A lone phenylalanine is the only aromatic residue in the site considered here, a largely helical surface on a BlaI family transcriptional regulator from the Bacteroidota/Chlorobiota group. The binder is a nanobody (VHH). All structures and outcomes below come from calculation, and none has been measured in an experiment.

Target sequence: MRNPLTPLGGTEMEVLRHVWALGRATVREVHDRIQSDRRLAYTTVMTVMKNLAEKDYLAYERDGQTYVYTAKRRPEDVRGSVLSGILDKVFGGDPASLVQTLVDADLSDADRQRLRAIVDGFDAPEASGAPDPSDDA

Starting nanobody: QVQLQESGGGLVQAGGSLRLSCVASGRTISSDLMVWFRQAPGKERKFVAAIYRSGTNYAESVKGRFTISRDNAKNTVHLQMNSLKPEDTAVYYCHSFDFSNVAQYWGKGTQVTVSS

In silico complex, binder last:
């Protein structure tokens, strides 16, 4: 069982997506990219990046006089953790209930396929080659 | 910029009814998974009800008494709470999950107190 990642709000996800796009990112670089879409204070971006590091989404290191941030989590890891949390908290850990509710909705084919893959991965053990699981794992 | 604002909480006697509302601003929530959670003092936050488009799911403890609904024109989700019991006493939180951006939003909560 994995510990779920701390949930992120929209601004936190927006900042994290820019770090993913940049690979290695300073606060200034992330701020510059966000400003192309909307106004957000530099100090807000700085605070969000520090908070993301505290929440184990980013690491940082010194490069001269500047801190450079890198992502500790891949986009698919974050998406999987969030969906696993929803499965547990909202659907009682029952993948069939989750799929039923979301299939009744008007989802895109891509979203359905991604959801199916997460549900299938939830049931698949990562253990190396133990060929004798119980039939209710 | 995105805000969820709950309202409709208060003090009510057992057997009574309340209707909670959660109004969103800063984004359209019509395609979000909307969830009500509640948290009693000293307890962890627990699932109450969820709505995704027309699909709904309820915690067993509220099934048949609570109804979640959505008013997309007003960017609002409601929780109709009937036959209230003292054990329904909690802070009720509105929660939004945006599947497209993998982002979550929380309201600040509204207190519901059910007296015997």
């Amino acid at each position: 069982m994995r510990n779920p990642l701390t949930p992120l709000g929209g601004t936190e996800m927006e900042v994290l997506r820019h770090v993913w796009a940049l690979g290695r990112a300073t606060v200034r670089e992330v701020h510059d990219r966000i400003q192309s879409d909307r106004r957000l204070a530099y100090t807000t971006v700085m605070t969000v990046m520090k908070n993301l590091a505290e929440k184990d989404y980013l690491a940082y290191e010194r490069d001269g006089q500047t801190y450079v941030y890198t992502a500790k989590r891949r986009p698919e890891d974050v998406r999987g953790s969030v969906l696993s949390g929803i499965l547990d908290k909202v659907f009682g850990g029952d993948p069939a209930s989750l799929v039923q509710t979301l299939v009744d909705a008007d989802l895109s084919d891509a979203d359905r396929q991604r959801l199916r893959a997460i549900v299938d991965g939830f049931d698949a053990p990562e253990a190396s080659g133990a060929p004798d699981p119980s039939d209710d794992a | 910029q995105v805000q969820l604002q709950e309202s409709g909480g208060g003090l009510v006697q057992a057997g009574g009814s309340l209707r909670l509302s959660c109004v969103a601003s800063g984004r359209t929530i019509s395609s979000d998974l909307m969830v009500w959670f509640r948290q009693a003092p000293g307890k962890e936050r627990k699932f109450v009800a969820a709505i995704y488009r027309s699909g709904t799911n309820y915690a067993e403890s509220v099934k048949g008494r609570f109804t979640i609904s959505r008013d997309n024109a007003k960017n609002t989700v409601h929780l109709q709470m009937n036959s209230l019991k003292p054990e329904d006493t909690a802070v009720y939180y509105c929660h939004s999950f945006d599947f497209s951006n993998v982002a979550q939003y929380w309201g600040k909560g509204t207190q519901v107190t059910v007296s015997s």

Residues are numbered sequentially along each chain, without an antibody numbering scheme. At the start, the binder's Asn57 lies against that phenylalanine, Phe91, and its Leu33, Val35, Phe47 and Phe97 cover the target's Ile86 and Val90. CDR2 faces the target from Leu102 to Leu107, while CDR3 reaches from Arg79 to the N-terminal stretch around Leu8. Each mutant is made from the best design so far and compared with it.

What does G55S, in CDR2, do to the starting design?

Prediction: The edit is tolerated, with no clear gain, and is not kept. Gly55 only grazes the target's Thr101, whereas serine hydrogen-bonds to that residue's backbone and also meets Asp104 and Ala105. Elsewhere, the binder's Phe37 gains the target's Lys89, and its Phe99 loses Leu83. Added contacts need not add up to a better design.

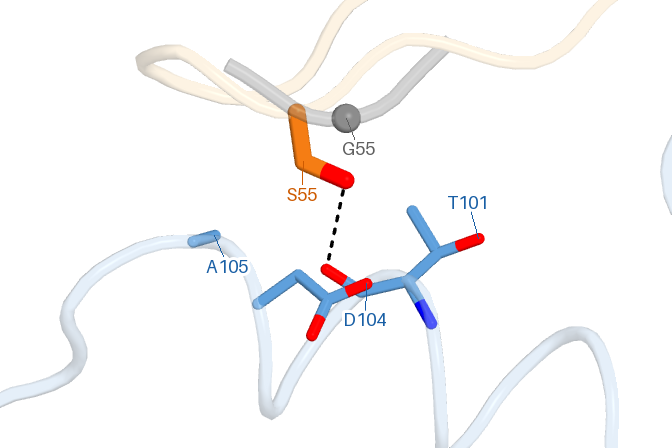
G55S beside the target's Thr101, Asp104 and Ala105, with the old side chain in gray, the new one in orange and target residues in blue. Throughout, dashed lines are the polar contacts of just the one model drawn; the text goes by what most predictions agree on, which may be fewer bonds.

How does Y52R, also in CDR2, fare?

Prediction: This mutant is a better predicted binder and becomes the best design so far. Tyr52 rests against the target's Leu102, Ala105 and Leu107. Arginine stays against Leu102, hydrogen-bonds to its backbone and forms a salt bridge with the target's Asp104, while the binder's Leu33 also gains Leu102. Pairing with the acidic side chain, which tyrosine cannot do by charge, is the likely benefit.

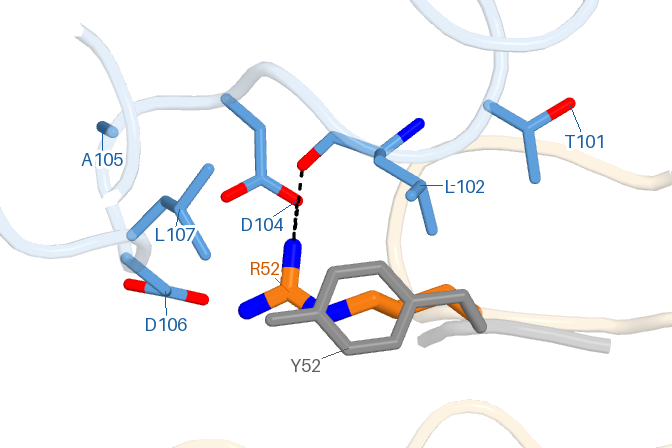
Y52R with the target's Leu102, Asp104, Ala105 and Leu107.

What does G55S do with Arg52 in place?

Prediction: Expected binding is again about the same, so glycine stays. Serine turns a glancing contact with the target's Thr101 into a fuller one, this time without a hydrogen bond. The binder's Leu33 loses the target's Leu102, and its Arg53 no longer rests against Asp106. In neither background does the hydroxyl bring a net benefit.

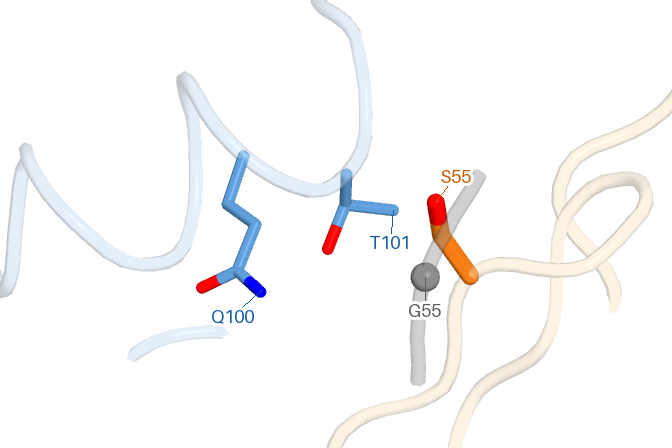
G55S next to the target's Gln100 and Thr101.

What comes of V102M, in CDR3?

Prediction: The mutant is expected to be a stronger binder, and the edit is carried forward. Methionine touches the same target residues as valine, Arg79 and Val82. Farther away, the binder's Leu33 trades Leu102 for Thr101, Arg52 gains Gln100 and Thr101 but loses its hydrogen bond to Leu102, and Arg53 comes away from Asp106. A longer, flexible side chain may fit this helix better, although the contacts alone do not explain the gain.

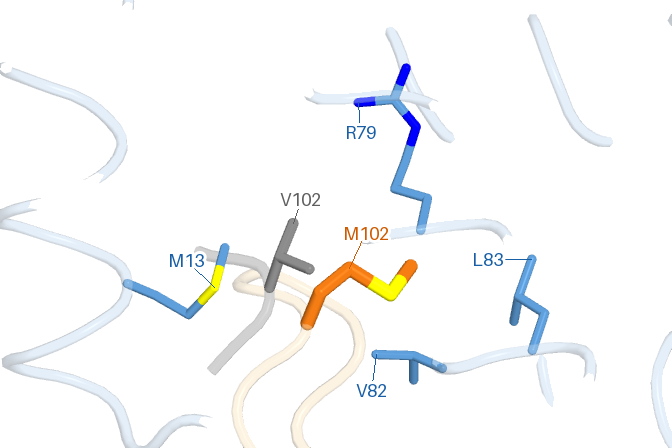
V102M among the target's Met13, Arg79, Val82 and Leu83.

Where does F99V, in the same loop, lead?

Prediction: It gives a far better predicted binder, now the best design so far. Going into this edit, Phe99 contacts the target's Leu83, Ile86, Thr101, Leu102 and Ala105. Valine touches only Ala105 and Leu107, but its binder neighbors take up the vacated surface: Phe97 gains Val82 and Leu83, and Met102 gains Leu83. The bulky ring may have been keeping the rest of CDR3 from settling against the helix.

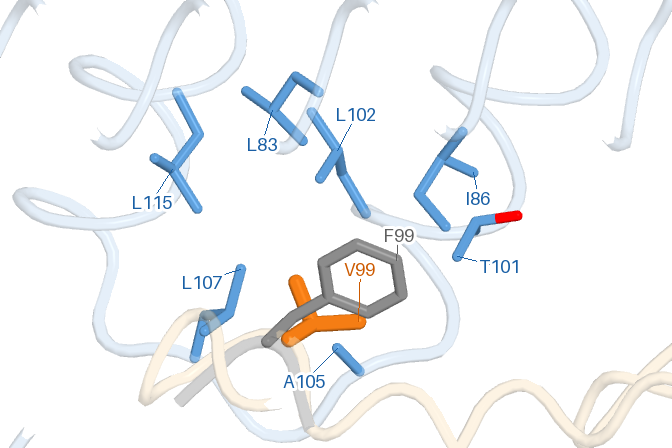
F99V amid the target's Leu83, Ile86, Leu102, Ala105 and Leu107.

What happens when M102V restores the original CDR3 residue?

Prediction: The reversal is highly damaging in the model, and methionine stays. Met102 now reaches the target's Leu83 and Leu115 as well as Arg79 and Val82, while valine manages only the latter pair. The binder's Val99 shifts from Leu107 to Leu102, and its Asn57 loses a hydrogen bond to Ser97. A new bond from the binder's Ser100 to the target's Asp106 backbone does not compensate. Valine seems too short to reach the leucines.

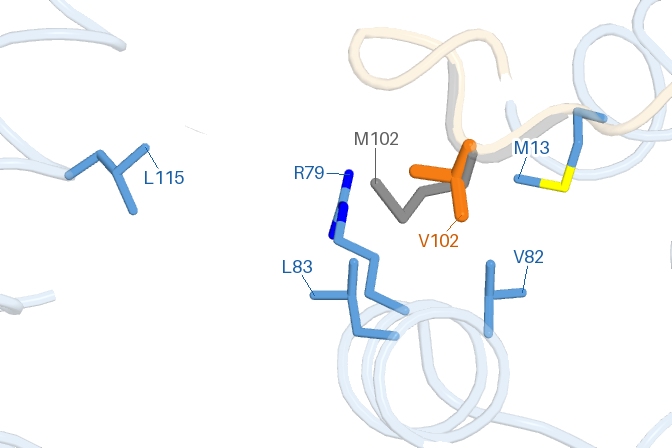
M102V with the target's Arg79, Val82, Leu83 and Leu115.

How does L33R, in CDR1, turn out?

Prediction: By the model, this mutant is far less likely to bind, and it is dropped. Leu33 sits against the target's Phe91 and Thr101. The arginine version cannot be placed reliably on the target, so its contacts are unknown. A plausible cause is the cost of burying a long, charged side chain in a mostly nonpolar spot.

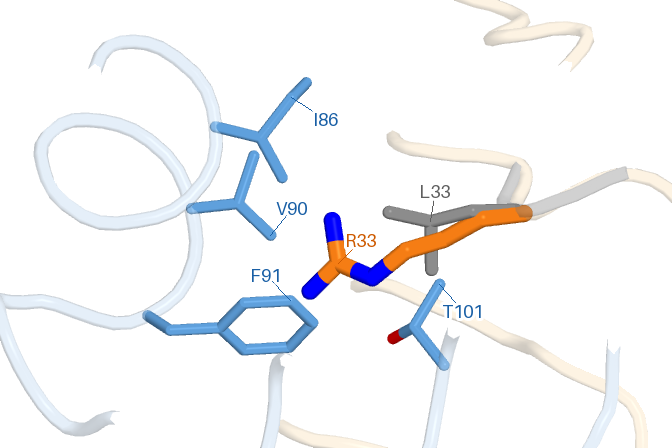
L33R, laid onto the earlier design's pose, near the target's Ile86, Val90, Phe91 and Thr101.

What is the effect of M102Y, in CDR3?

Prediction: The result is a poorer predicted binder, so Met102 remains. Tyrosine keeps the target's Arg79, Val82 and Leu83 but misses Leu115, and the binder's Val99 again swaps Leu107 for Leu102. Together with the valine result, this suggests that the position needs both reach and flexibility, which a rigid ring cannot fully supply.

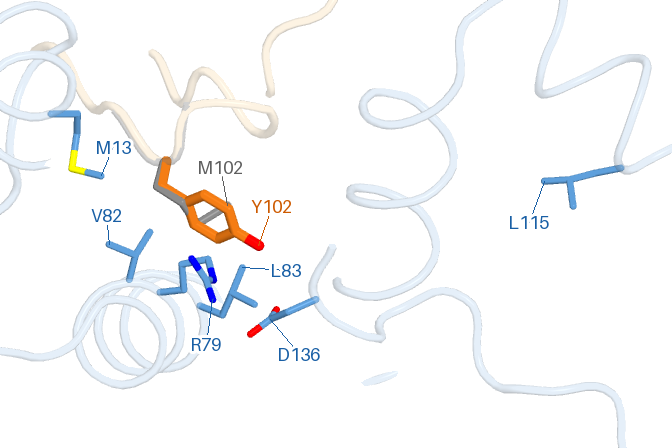
M102Y among the target's Arg79, Val82, Leu83 and Leu115.

What does N57S do in CDR2?

Prediction: Binding is expected to weaken, and the edit is set aside. Asn57 leans on the target's Phe91 and hydrogen-bonds to its Ser97. Serine loses that bond and only brushes the ring. It is polar too, but apparently too short to serve both partners.

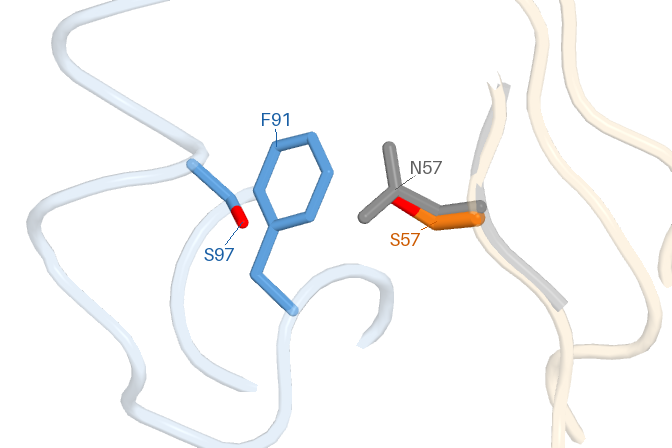
N57S beside the target's Phe91 and Ser97.

How does the design respond to R53Y, in CDR2?

Prediction: It becomes less likely to bind, by the model, and Arg53 is retained. Arginine lies along the target's Asp104 and hydrogen-bonds to its backbone, whereas tyrosine hardly reaches it. The binder's Ser54 also loses its backbone bond to Asp104, Arg52 loses Gln100, and Leu33 loses Thr101, although Asn57 gains a bond to the Val90 backbone. Arg53 seems to help seat the surrounding loop.

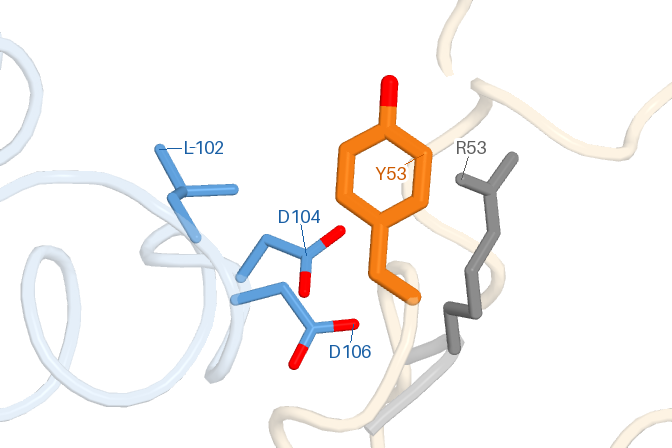
R53Y near the target's Leu102, Asp104 and Asp106.

What follows from N101Y, in CDR3?

Prediction: This edit is damaging in the model and is not adopted. The backbone of Asn101 hydrogen-bonds to the target's Arg17. Tyrosine lies against Arg17, but the bond is gone. Since tyrosine offers the same backbone atoms, its bulk may shift either the loop or the arginine out of bonding position.

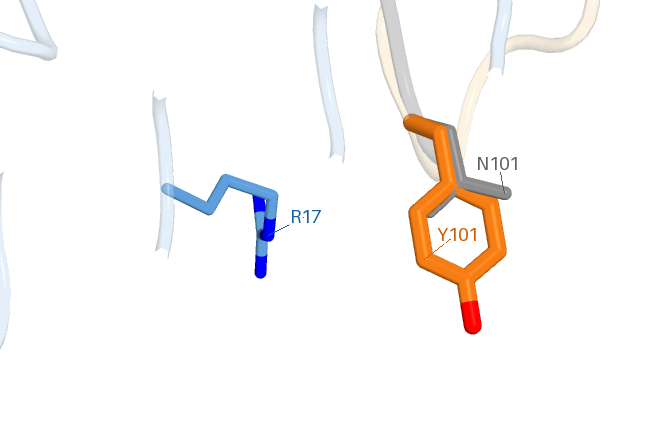
N101Y next to the target's Arg17.

What about S54L, in CDR2?

Prediction: A weaker binder is expected, so serine stays. Ser54 hydrogen-bonds to the target's Asp104 through both its backbone and its side chain. Leucine preserves only the backbone bond. The likely cost is replacing a hydroxyl that suits the acidic residue with a hydrocarbon that cannot bond to it.

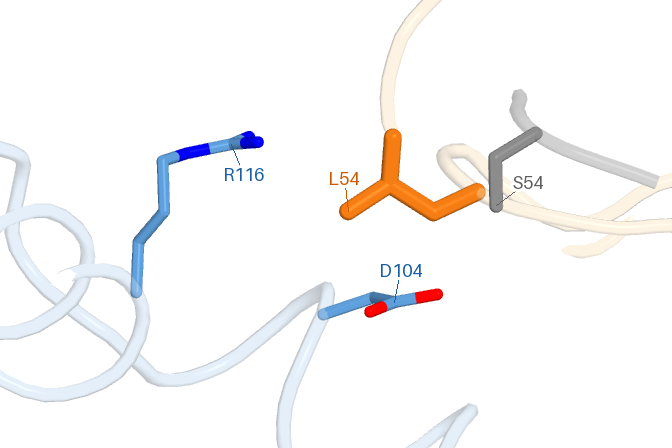
S54L with the target's Asp104 and Arg116.

How does Y105R, at the end of CDR3, compare?

Prediction: It makes a poorer predicted binder and is discarded. Tyr105 covers the target's Gly9 and Gly10 and hydrogen-bonds to the Gly10 backbone. Arginine finds no lasting partner, though the binder's Gln1 picks up the target's Thr11. These changes do not establish whether the cost lies in removing tyrosine or in introducing a long, charged side chain.

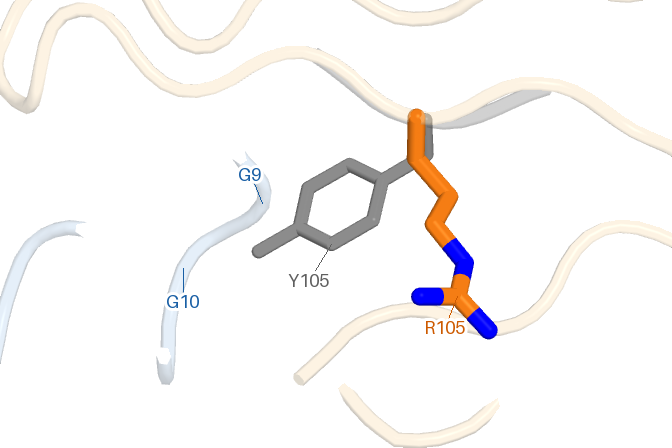
Y105R near the target's Gly9 and Gly10.

What does the neighboring edit Q104D bring?

Prediction: The mutant is expected to be a much weaker binder, and glutamine is kept. The binder's Gln104 rests against the target's Pro7 and pairs backbone to backbone with Leu8. With aspartate, the model finds no trustworthy arrangement of the complex, so any explanation is tentative. A short, charged side chain may suit these nonpolar surroundings poorly and disturb the backbone pairing.

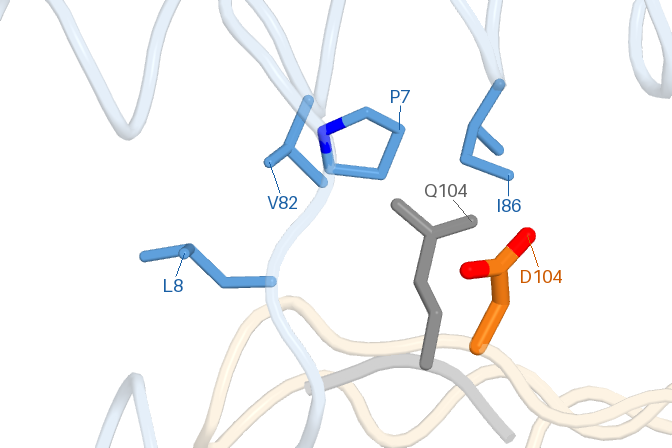
Q104D with the target's Pro7, Leu8, Val82 and Ile86.

What difference does A103G, in CDR3, make?

Prediction: The model rates this mutant less likely to bind, so alanine remains. Ala103 fits against the target's Gly9, while glycine merely skims Leu8, Gly9, Gly10 and Met13. The binder's Asn101 also loses its backbone bond to the target's Arg17. Removing the methyl group probably costs a close fit and leaves the loop more mobile.

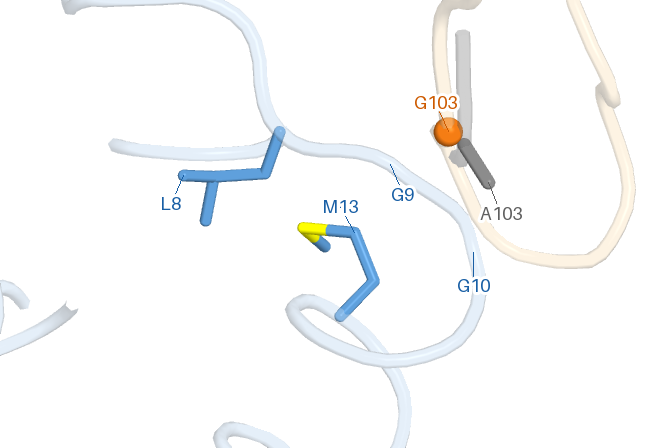
A103G beside the target's Leu8, Gly9, Gly10 and Met13.

How does R53G, in CDR2, play out?

Prediction: It yields a far poorer predicted binder and is not carried forward. Arg53's contact and hydrogen bond with the target's Asp104 disappear, and glycine makes no persistent contact of its own. The binder's Arg52 loses Gln100 and Thr101, and Leu33 loses Thr101 too. As with tyrosine, the effects spread to other residues, supporting the idea that Arg53 holds this region in place.

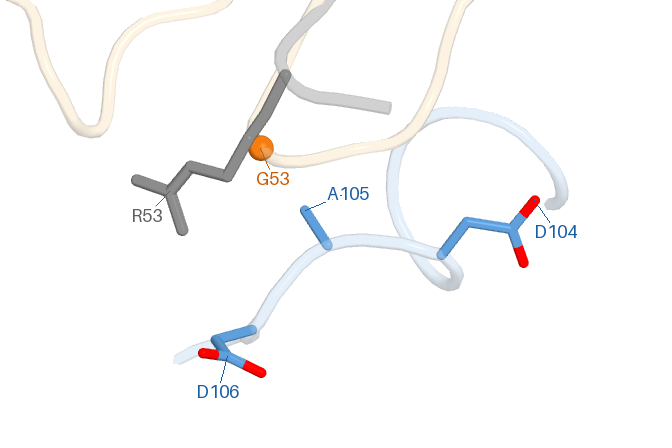
R53G near the target's Asp104, Ala105 and Asp106.

What is the outcome of Y105A, in CDR3?

Prediction: The edit is tolerated, leaving expected binding essentially level, and the best design so far stands. Alanine gives up tyrosine's contacts with the target's Gly9 and Gly10, including the hydrogen bond, and forms no lasting replacements. Those contacts therefore appear dispensable, and the penalty for Y105R more likely comes from arginine itself, perhaps its charge.

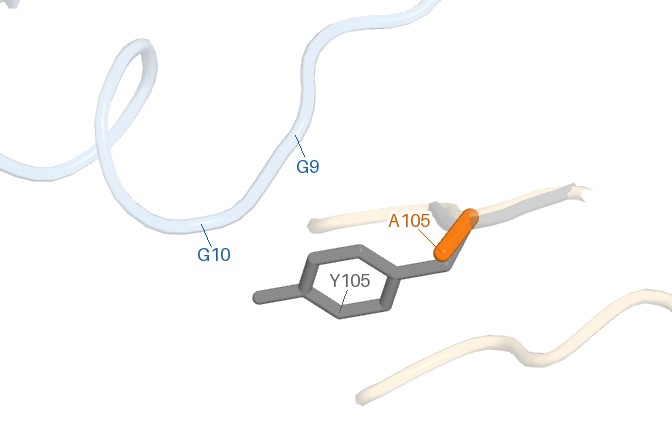
Y105A near the target's Gly9 and Gly10.

The best design overall carries Y52R/F99V/V102M. It is a far better predicted binder than the starting nanobody, and its interface is modelled with confidence.

Final sequence: QVQLQESGGGLVQAGGSLRLSCVASGRTISSDLMVWFRQAPGKERKFVAAIRRSGTNYAESVKGRFTISRDNAKNTVHLQMNSLKPEDTAVYYCHSFDVSNMAQYWGKGTQVTVSS

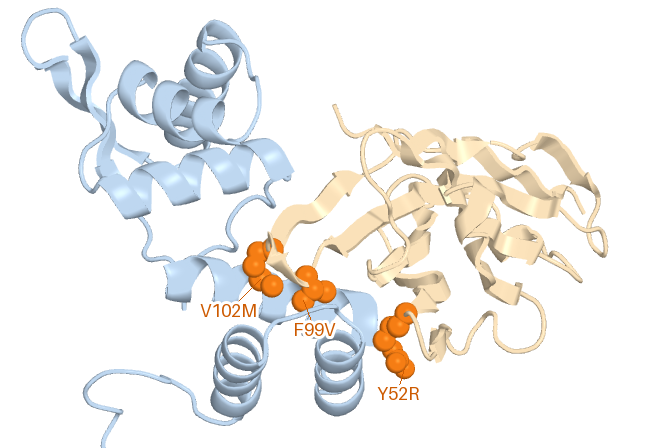
The whole final complex, with the target in pale blue, the binder in pale orange and the side chains that differ from the start as orange spheres.

Against this target, the predictions favor a nonpolar center with well-placed polar contacts around it. In CDR3, they favor a long, flexible methionine at 102, reaching the target's Val82, Leu83 and Leu115. They also favor a compact valine at 99, which appears to leave room for the binder's Phe97 and Met102. Leu33 suits the target's Phe91 and Thr101, while the binder's Val35 and Phe47, never edited here, cover Val90.

In CDR2, the predictions favor surrounding the target's Asp104, with Arg52 for a salt bridge, Arg53 for a bond to its backbone and Ser54 for a hydroxyl partner. The binder's Asn57 has the length to span Phe91 and Ser97. Near the target's N-terminus, the binder's Asn101, Ala103 and Gln104 are preferred, apparently because they support backbone bonds to Arg17 and Leu8.

The modelled results argue most strongly against arginine at binder position 33, aspartate at 104, glycine at 53, phenylalanine at 99 and valine at 102. They also disfavor tyrosine at 53, 101 or 102, leucine at 54, serine at 57, glycine at 103 and arginine at 105. There is more freedom at 55, which accepts glycine or serine, and at 105, which accepts tyrosine or alanine.